# Changing a nanobody against an IPExxxVDY family protein

The target, an IPExxxVDY family protein from Bacteroidota: MKLKIDNELLAEEFFEDTLLLGIMASLESHQFVWQVNQSLRFDFRINNEIEIQLTKKNRNYFFSVFEFQEPHKALCYYLYKNQYDGEYLLPEFKHLDYLWLIKGDLPSKEDELALINDIRSLPAVQLVIELNNEKIKNKQHLIL

The starting nanobody (both chains are numbered sequentially, with no antibody scheme): EVQLVESGGGLVQAGGSLRLSCVASGITSSPTVQAWYRQPPGNERDWVATIRKGQVFVADSVKGRFTVSRDNAKNTLYLQMNSLEPEDTATYYCWDYWDIIWGQGTLVTVSS

The two are predicted to dock like this:
Amino acid sequence: MKLKIDNELLAEEFFEDTLLLGIMASLESHQFVWQVNQSLRFDFRINNEIEIQLTKKNRNYFFSVFEFQEPHKALCYYLYKNQYDGEYLLPEFKHLDYLWLIKGDLPSKEDELALINDIRSLPAVQLVIELNNEKIKNKQHLIL
Amino acid sequence: EVQLVESGGGLVQAGGSLRLSCVASGITSSPTVQAWYRQPPGNERDWVATIRKGQVFVADSVKGRFTVSRDNAKNTLYLQMNSLEPEDTATYYCWDYWDIIWGQGTLVTVSS
């Protein structure tokens, strides 16, 4: 169907230059983001122009997105909280609290592993894993 | 098509031990990141442990009692459960983060 193909092309285009991490961490989003910024020297800020809305059974669910654009690089980081009020951006991964999307001129494999290890070193973090976004059924929920 | 099949569940007395197995069949696109989850009766699934390239991560509730290992030649993930308690009663599931596949589960019942 034409409409289905167009949606698949939009998702394929968005995820073409991305890397997705899942994070298990027992901190509120602002506390987690503060630790990431302070300890790992990022500058994630909430982007008031971006809010993901999901609608289920006449109720709206709103997911804020934190954003950090690398200075002088074509590389952006997005941090999503996977849950809002009992609903999930990626229901496949209910036990992952945060999703970290890297988009643009992706890091080398060495730099990616260093980032994963740095995130794992944060005291609130129990698990960091790379996700296969090509197999995620609900990945359209992450498109910005 | 990847399938995960758990086995080794059963009835065990508190303080006992049990070893669960999860056999993967089919060709996995990434053999290195697998996990155990459990679902107590009437509750949601809880994370138990994850193994990635020989590194093991374990939930605080089972730390020191459960351990995970993998036999790559047999495509088998193991969960060794020691010092079992009644609250460990659950259906235990094998999970693959990369291929996004659950097993069918194996029931563990711990009696006092």

Every structure here is computed rather than measured, as is every verdict on whether a change strengthens, weakens or maintains binding.

1. What does D99F, in the binder's CDR3, do to the starting design? It is predicted to be harmless. Asp99 forms a salt bridge with the target's Lys135, whereas the uncharged Phe only grazes that lysine. The bridge therefore seems dispensable here. With nothing gained, the starting design remains the template, the best design so far, on which each mutant is built and against which it is compared.

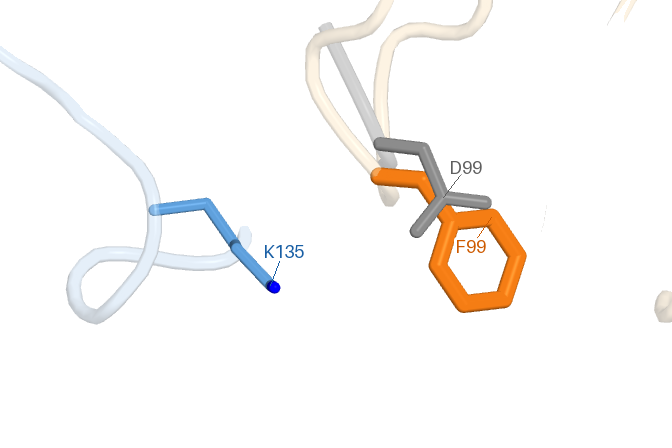
D99F beside Lys135, with the old side chain in gray, the new one in orange and target residues in blue. Only one of the repeated predictions is pictured each time, with dashes for its possible hydrogen bonds; the discussion ignores those that don't recur across predictions.

2. How does the binder fare with Q55Y in CDR2 and W98Y in CDR3? It is expected to be a much weaker binder. In the template, Gln55 only brushes the target's Arg120, while Trp98 lies against the target's Glu130, Leu131 and Asn132. The mutant cannot be placed reliably on the target. Losing the broad indole ring is a plausible cause, but the two changes cannot be separated.

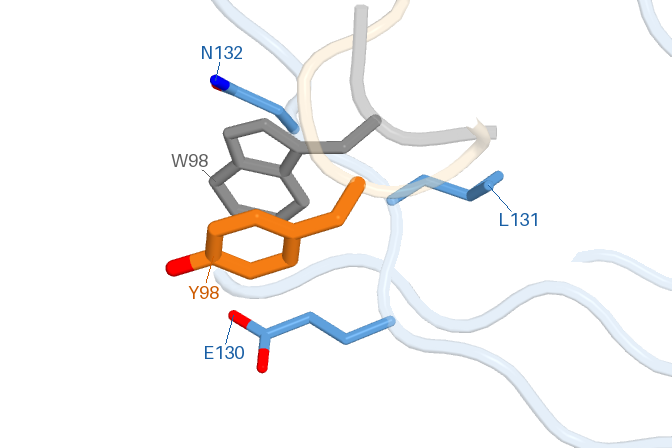
W98Y with the target's Glu130, Leu131 and Asn132.

3. What about P31S in CDR1 together with D99E? The pair is predicted to be helpful and becomes the template. Neither Pro31 nor Ser31 makes lasting contact with the target, and Glu99 keeps the salt bridge to the target's Lys135. A longer acid or a more flexible CDR1 might help, but the contacts do not explain the gain.

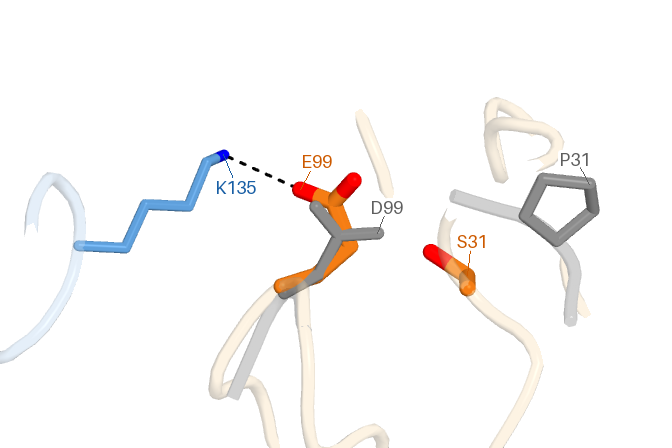
D99E and P31S, with the target's Lys135.

4. What follows from F57V in CDR2? It is expected to enhance affinity, and it is carried forward. Phe57 rests on the target's Gln126 and Leu127, while Val57 keeps Leu127 and meets Met24 instead of Gln126. The binder's framework Tyr37 also gains a hydrogen bond to the backbone of the target's Glu92. A compact hydrophobic side chain may let the binder settle better against these strands.

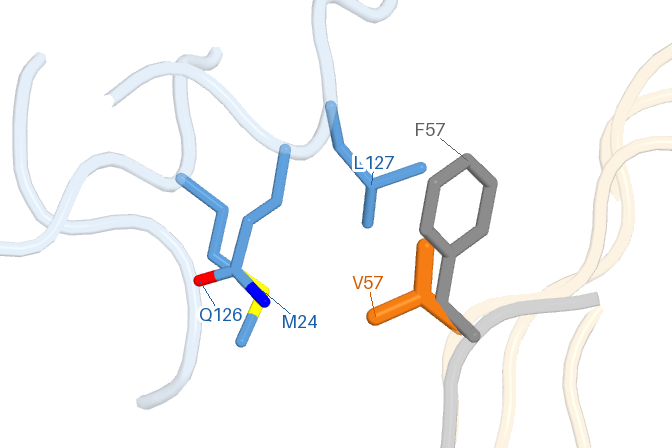
F57V with the target's Met24, Gln126 and Leu127.

5. What happens when V57L is combined with I100P in CDR3? The combination is predicted to be very harmful. The template's Val57 touches the target's Met24 and Leu127, and its Ile100 touches Lys135 and Ile136, but the mutant has no dependable docked structure. Proline restricts the backbone and may distort CDR3, though the larger Leu57 could also contribute.

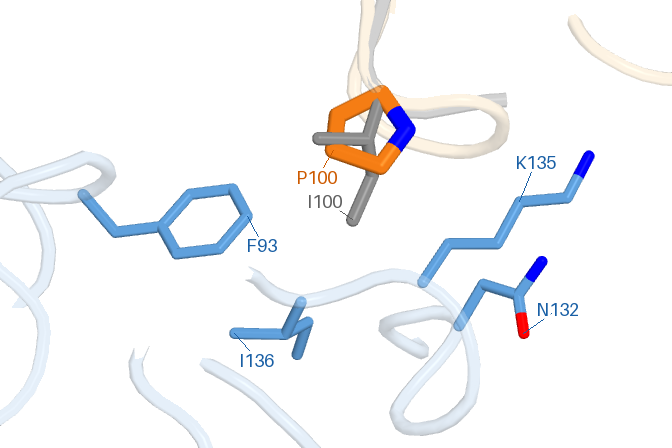
I100P with the target's Phe93, Asn132, Lys135 and Ile136.

6. How do V33A in CDR1 and R52L in CDR2 affect the template? This mutant is expected to be a stronger binder and takes its place. Ala33 still reaches the target's Ile129. Arg52 sits against the target's Arg120, placing two positive charges together, whereas neutral Leu52 just skims Arg120, Leu127 and Val128. Relief of that repulsion is a likely benefit, although neither change is tested alone. The binder's Val57 shifts from Met24 to Gln126, and Tyr37 loses its bond to Glu92.

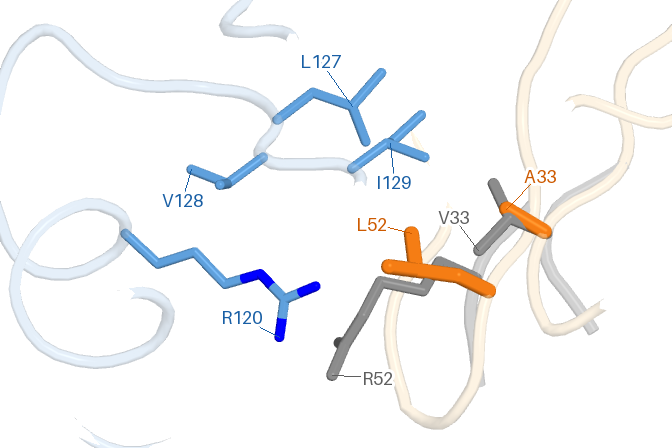
R52L and V33A with the target's Arg120, Leu127, Val128 and Ile129.

7. What does W98A do on its own? It is expected to reduce affinity sharply. Ala98 keeps the backbone hydrogen bond to the target's Asn132 but gives up the ring's contact with Glu130, Leu131 and Asn132. Farther away, the binder's Ala33 leaves Ile129, and its Gln55 and Val57 leave Gln126. This single change suggests that the tryptophan side chain anchors the wider interface.

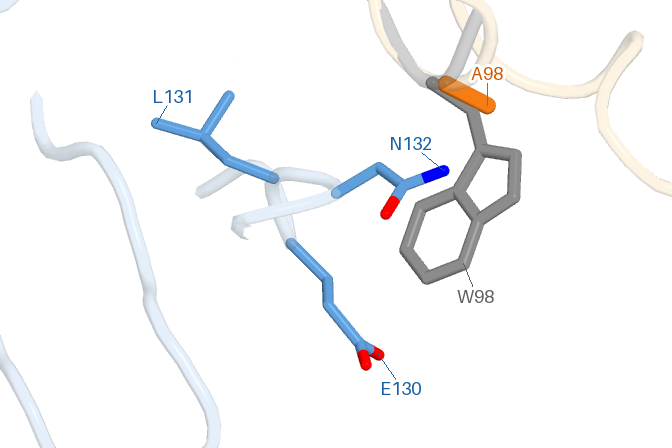
W98A with the target's Glu130, Leu131 and Asn132.

8. What comes of L52I with I100R? The result is expected to be a far weaker binder, and its position on the target is uncertain. Leu52 makes only light contact in the template, but Ile100 nestles against the target's Phe93, Lys135 and Ile136. Arginine would bring a long, positive side chain into a largely hydrophobic spot beside a lysine. That makes it the likelier culprit, without clearing Ile52.

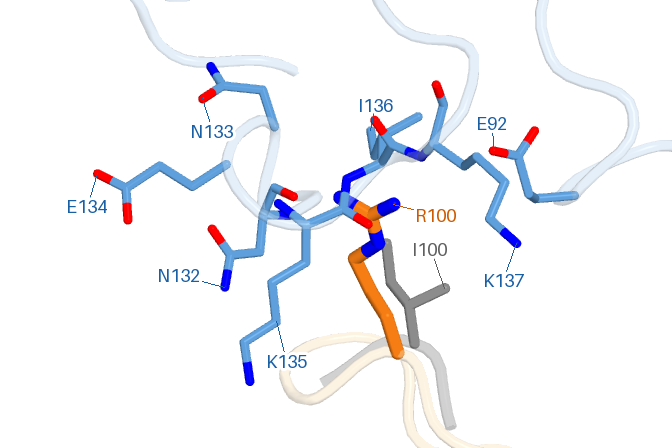
I100R laid onto the template's pose, with the target's Glu92 and its stretch from Asn132 to Lys137.

9. How does the binder respond to Q55N? The change is predicted to be harmless, and the template stays as it is. Gln55 hydrogen-bonds to the backbone of the target's Gln126, while the shorter Asn loses that bond and only brushes Arg120. The bond apparently contributes little, perhaps because water can satisfy the same groups.

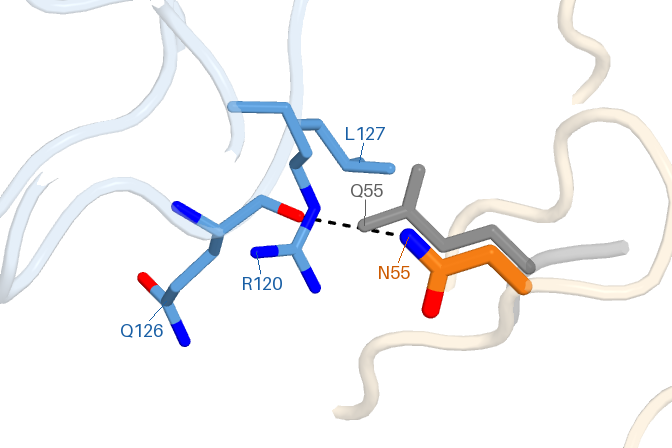
Q55N with the target's Arg120, Gln126 and Leu127.

10. And W95Y with I100L, both in CDR3? They are expected to leave affinity about the same and are not adopted. Tyr95 meets the target's Phe93 as Trp95 does, while Leu100 keeps Lys135 and Ile136 but loses Phe93. The binder's Tyr37 trades a hydrogen bond to His95 for one to the Glu92 backbone. Keeping an aromatic residue at 95 and an aliphatic one at 100 seems sufficient.

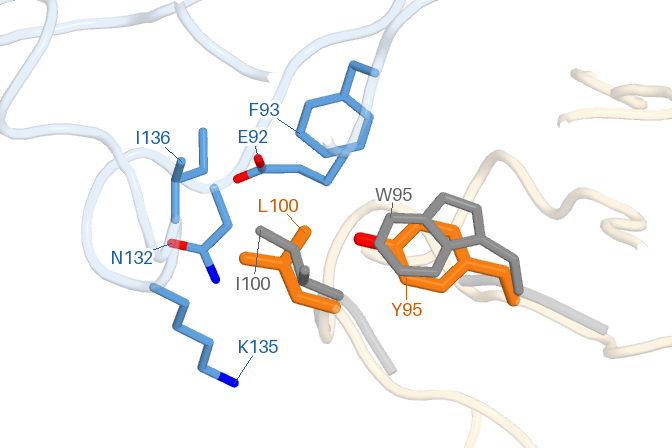
I100L and W95Y with the target's Glu92, Phe93, Asn132, Lys135 and Ile136.

11. Where do A33V and Q55E lead? Together they are predicted to be harmful. The restored Val33 touches the target's Ile129, as Ala33 does. Glu55 loses the bond to the Gln126 backbone and finds no stable partner, even with the target's Arg120 nearby. The binder's Tyr37 and Tyr97 also lose hydrogen bonds to the target's His95. Since Asn55 gives up the Gln126 bond at no apparent cost, the new charge or the extra bulk at 33 is a more plausible cause.

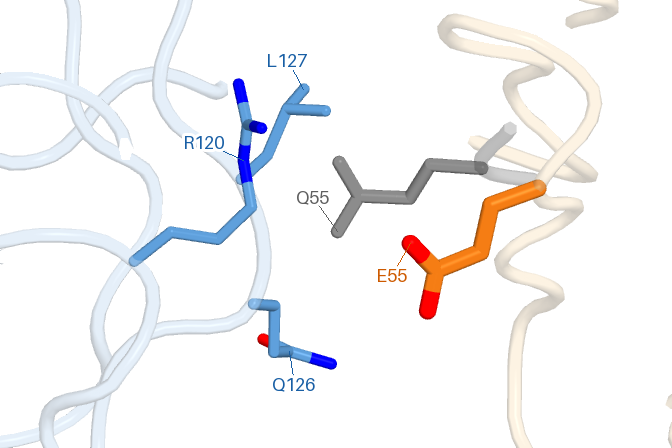
Q55E with the target's Arg120, Gln126 and Leu127.

12. What is the effect of L52E with W98N? They are expected to reduce affinity. Glu52 gains a salt bridge to the target's Arg120, contact with Ile129 and a hydrogen bond to the backbone of Glu130, but it also approaches that residue's negative charge. Asn98 touches only Asn132, losing the tryptophan's wider coverage and the backbone bond. The new contacts at 52 may offset part of that loss, but the mutant cannot show what Glu52 does alone.

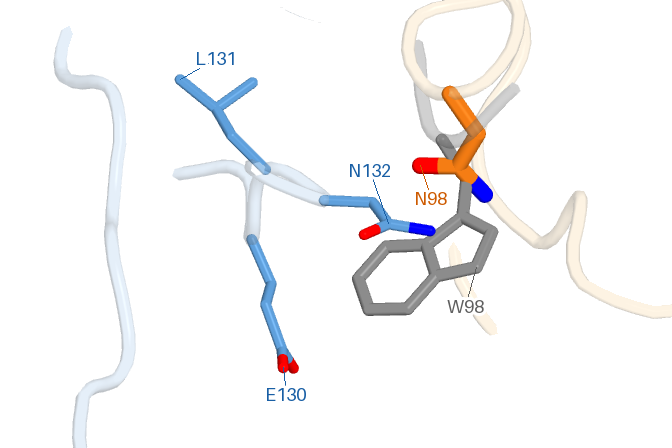
W98N with the target's Glu130, Leu131 and Asn132.

13. How does T50M in CDR2 fare alongside I100S? This mutant is predicted to be a much weaker binder. Met50 meets the target's Leu127 as Thr50 does, while the small, polar Ser100 keeps Lys135 but loses Phe93 and Ile136. New hydrogen bonds, from the binder's Tyr37 to the Glu92 backbone and from its Gln55 to Arg120, do not compensate. Lost hydrophobic contact at 100 is a reasonable explanation, though the bulk of Met50 may matter too.

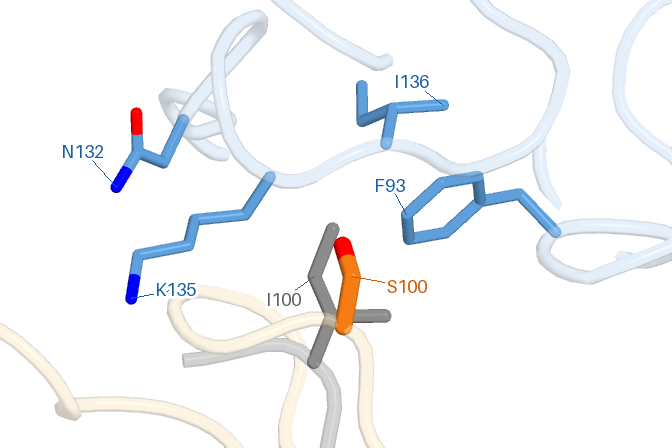
I100S with the target's Phe93, Asn132, Lys135 and Ile136.

14. What do L52V and I100V bring? They are expected to enhance affinity, giving a new template. Val52 exchanges leucine's glancing contacts for a seat against the target's Ile129. Val100 keeps Phe93 and Lys135, and touches Glu92 in place of Ile136. The binder's Tyr97 also reaches the target's Leu131, while Gln55 loses its bond to Gln126. Short, branched side chains may allow a closer fit, but the credit belongs to the pair.

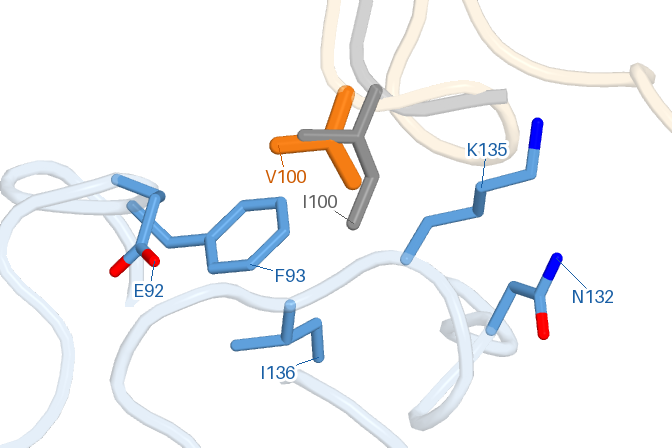
I100V with the target's Glu92, Phe93, Asn132, Lys135 and Ile136.

15. What happens with A33L and W98Y? They are predicted to be strongly harmful. Despite its greater size, Leu33 loses contact with the target's Ile129. Tyr98 touches Asn132 and makes a backbone hydrogen bond to it, but misses Glu130 and Leu131. Either loss could matter, and tyrosine's single ring appears unable to cover the surface that tryptophan does.

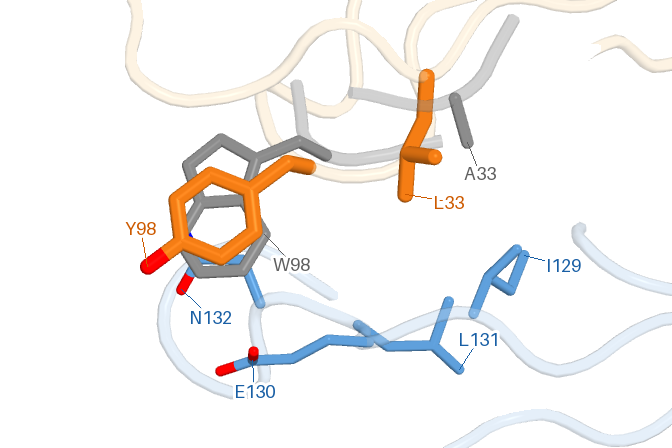
W98Y and A33L with the target's Ile129, Glu130, Leu131 and Asn132.

16. How does A33M fare with W98Y? A far weaker binder is again expected. Met33 does keep contact with the target's Ile129, yet Tyr98 still holds only Asn132, and the binder's Tyr97 loses Leu131. The drop even with Ile129 engaged points to the missing tryptophan, although crowding at 33 cannot be excluded.

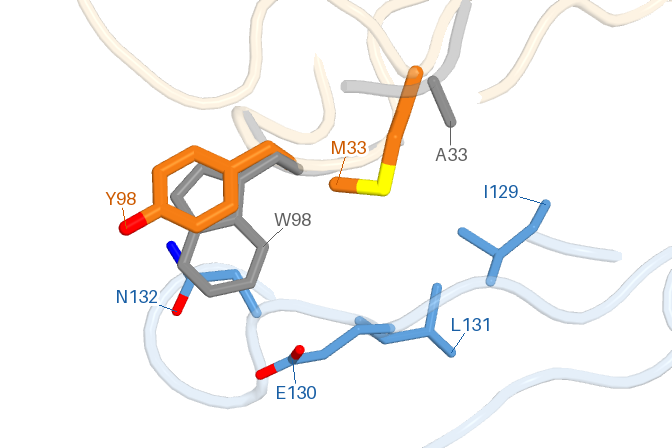
W98Y and A33M with the target's Ile129, Glu130, Leu131 and Asn132.

The best design is mutant 14, which carries P31S, V33A, R52V, F57V, D99E and I100V. Its interface is modelled with confidence, and it is predicted to bind much more strongly than the starting nanobody.

Its sequence: EVQLVESGGGLVQAGGSLRLSCVASGITSSSTAQAWYRQPPGNERDWVATIVKGQVVVADSVKGRFTVSRDNAKNTLYLQMNSLEPEDTATYYCWDYWEVIWGQGTLVTVSS

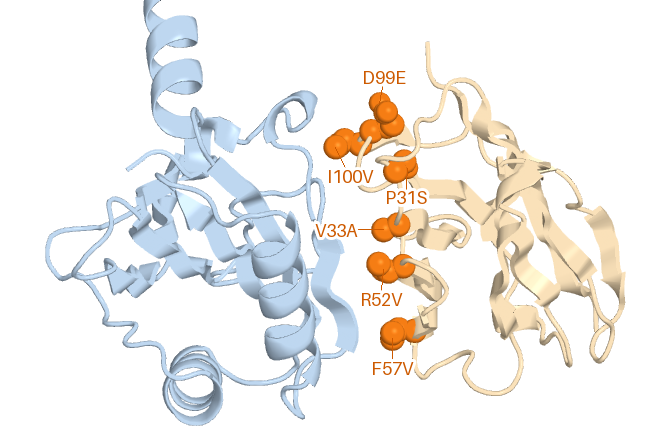
The final complex, with the target in pale blue, the binder in pale orange and the side chains that differ from the start as orange spheres.

The predictions favor a binder that keeps Trp98 against the target's Glu130, Leu131 and Asn132, since every mutant lacking it does worse. Other aromatic residues complete the core: the binder's Tyr97 meets Phe93, Leu96, Ile129 and Leu131, its Trp95 meets Glu92 and Phe93, and its framework Tyr37 and Trp47 cover His95 and Met24. Of these, only position 95 is varied, and tyrosine appears acceptable there.

Around that core, the predictions favor compact side chains on the binder: Ala33 and Val52 against the target's Ile129, Thr50 and Val57 against Leu127, and Val100 beside Phe93. Glu99 pairs with the target's Lys135 and Gln55 bonds to Arg120, though both positions tolerate some change. The features to avoid, mostly inferred from paired changes, are a positive charge at 52 facing Arg120, bulk at 33 or 57, an acid at 55, and proline, arginine or serine at 100.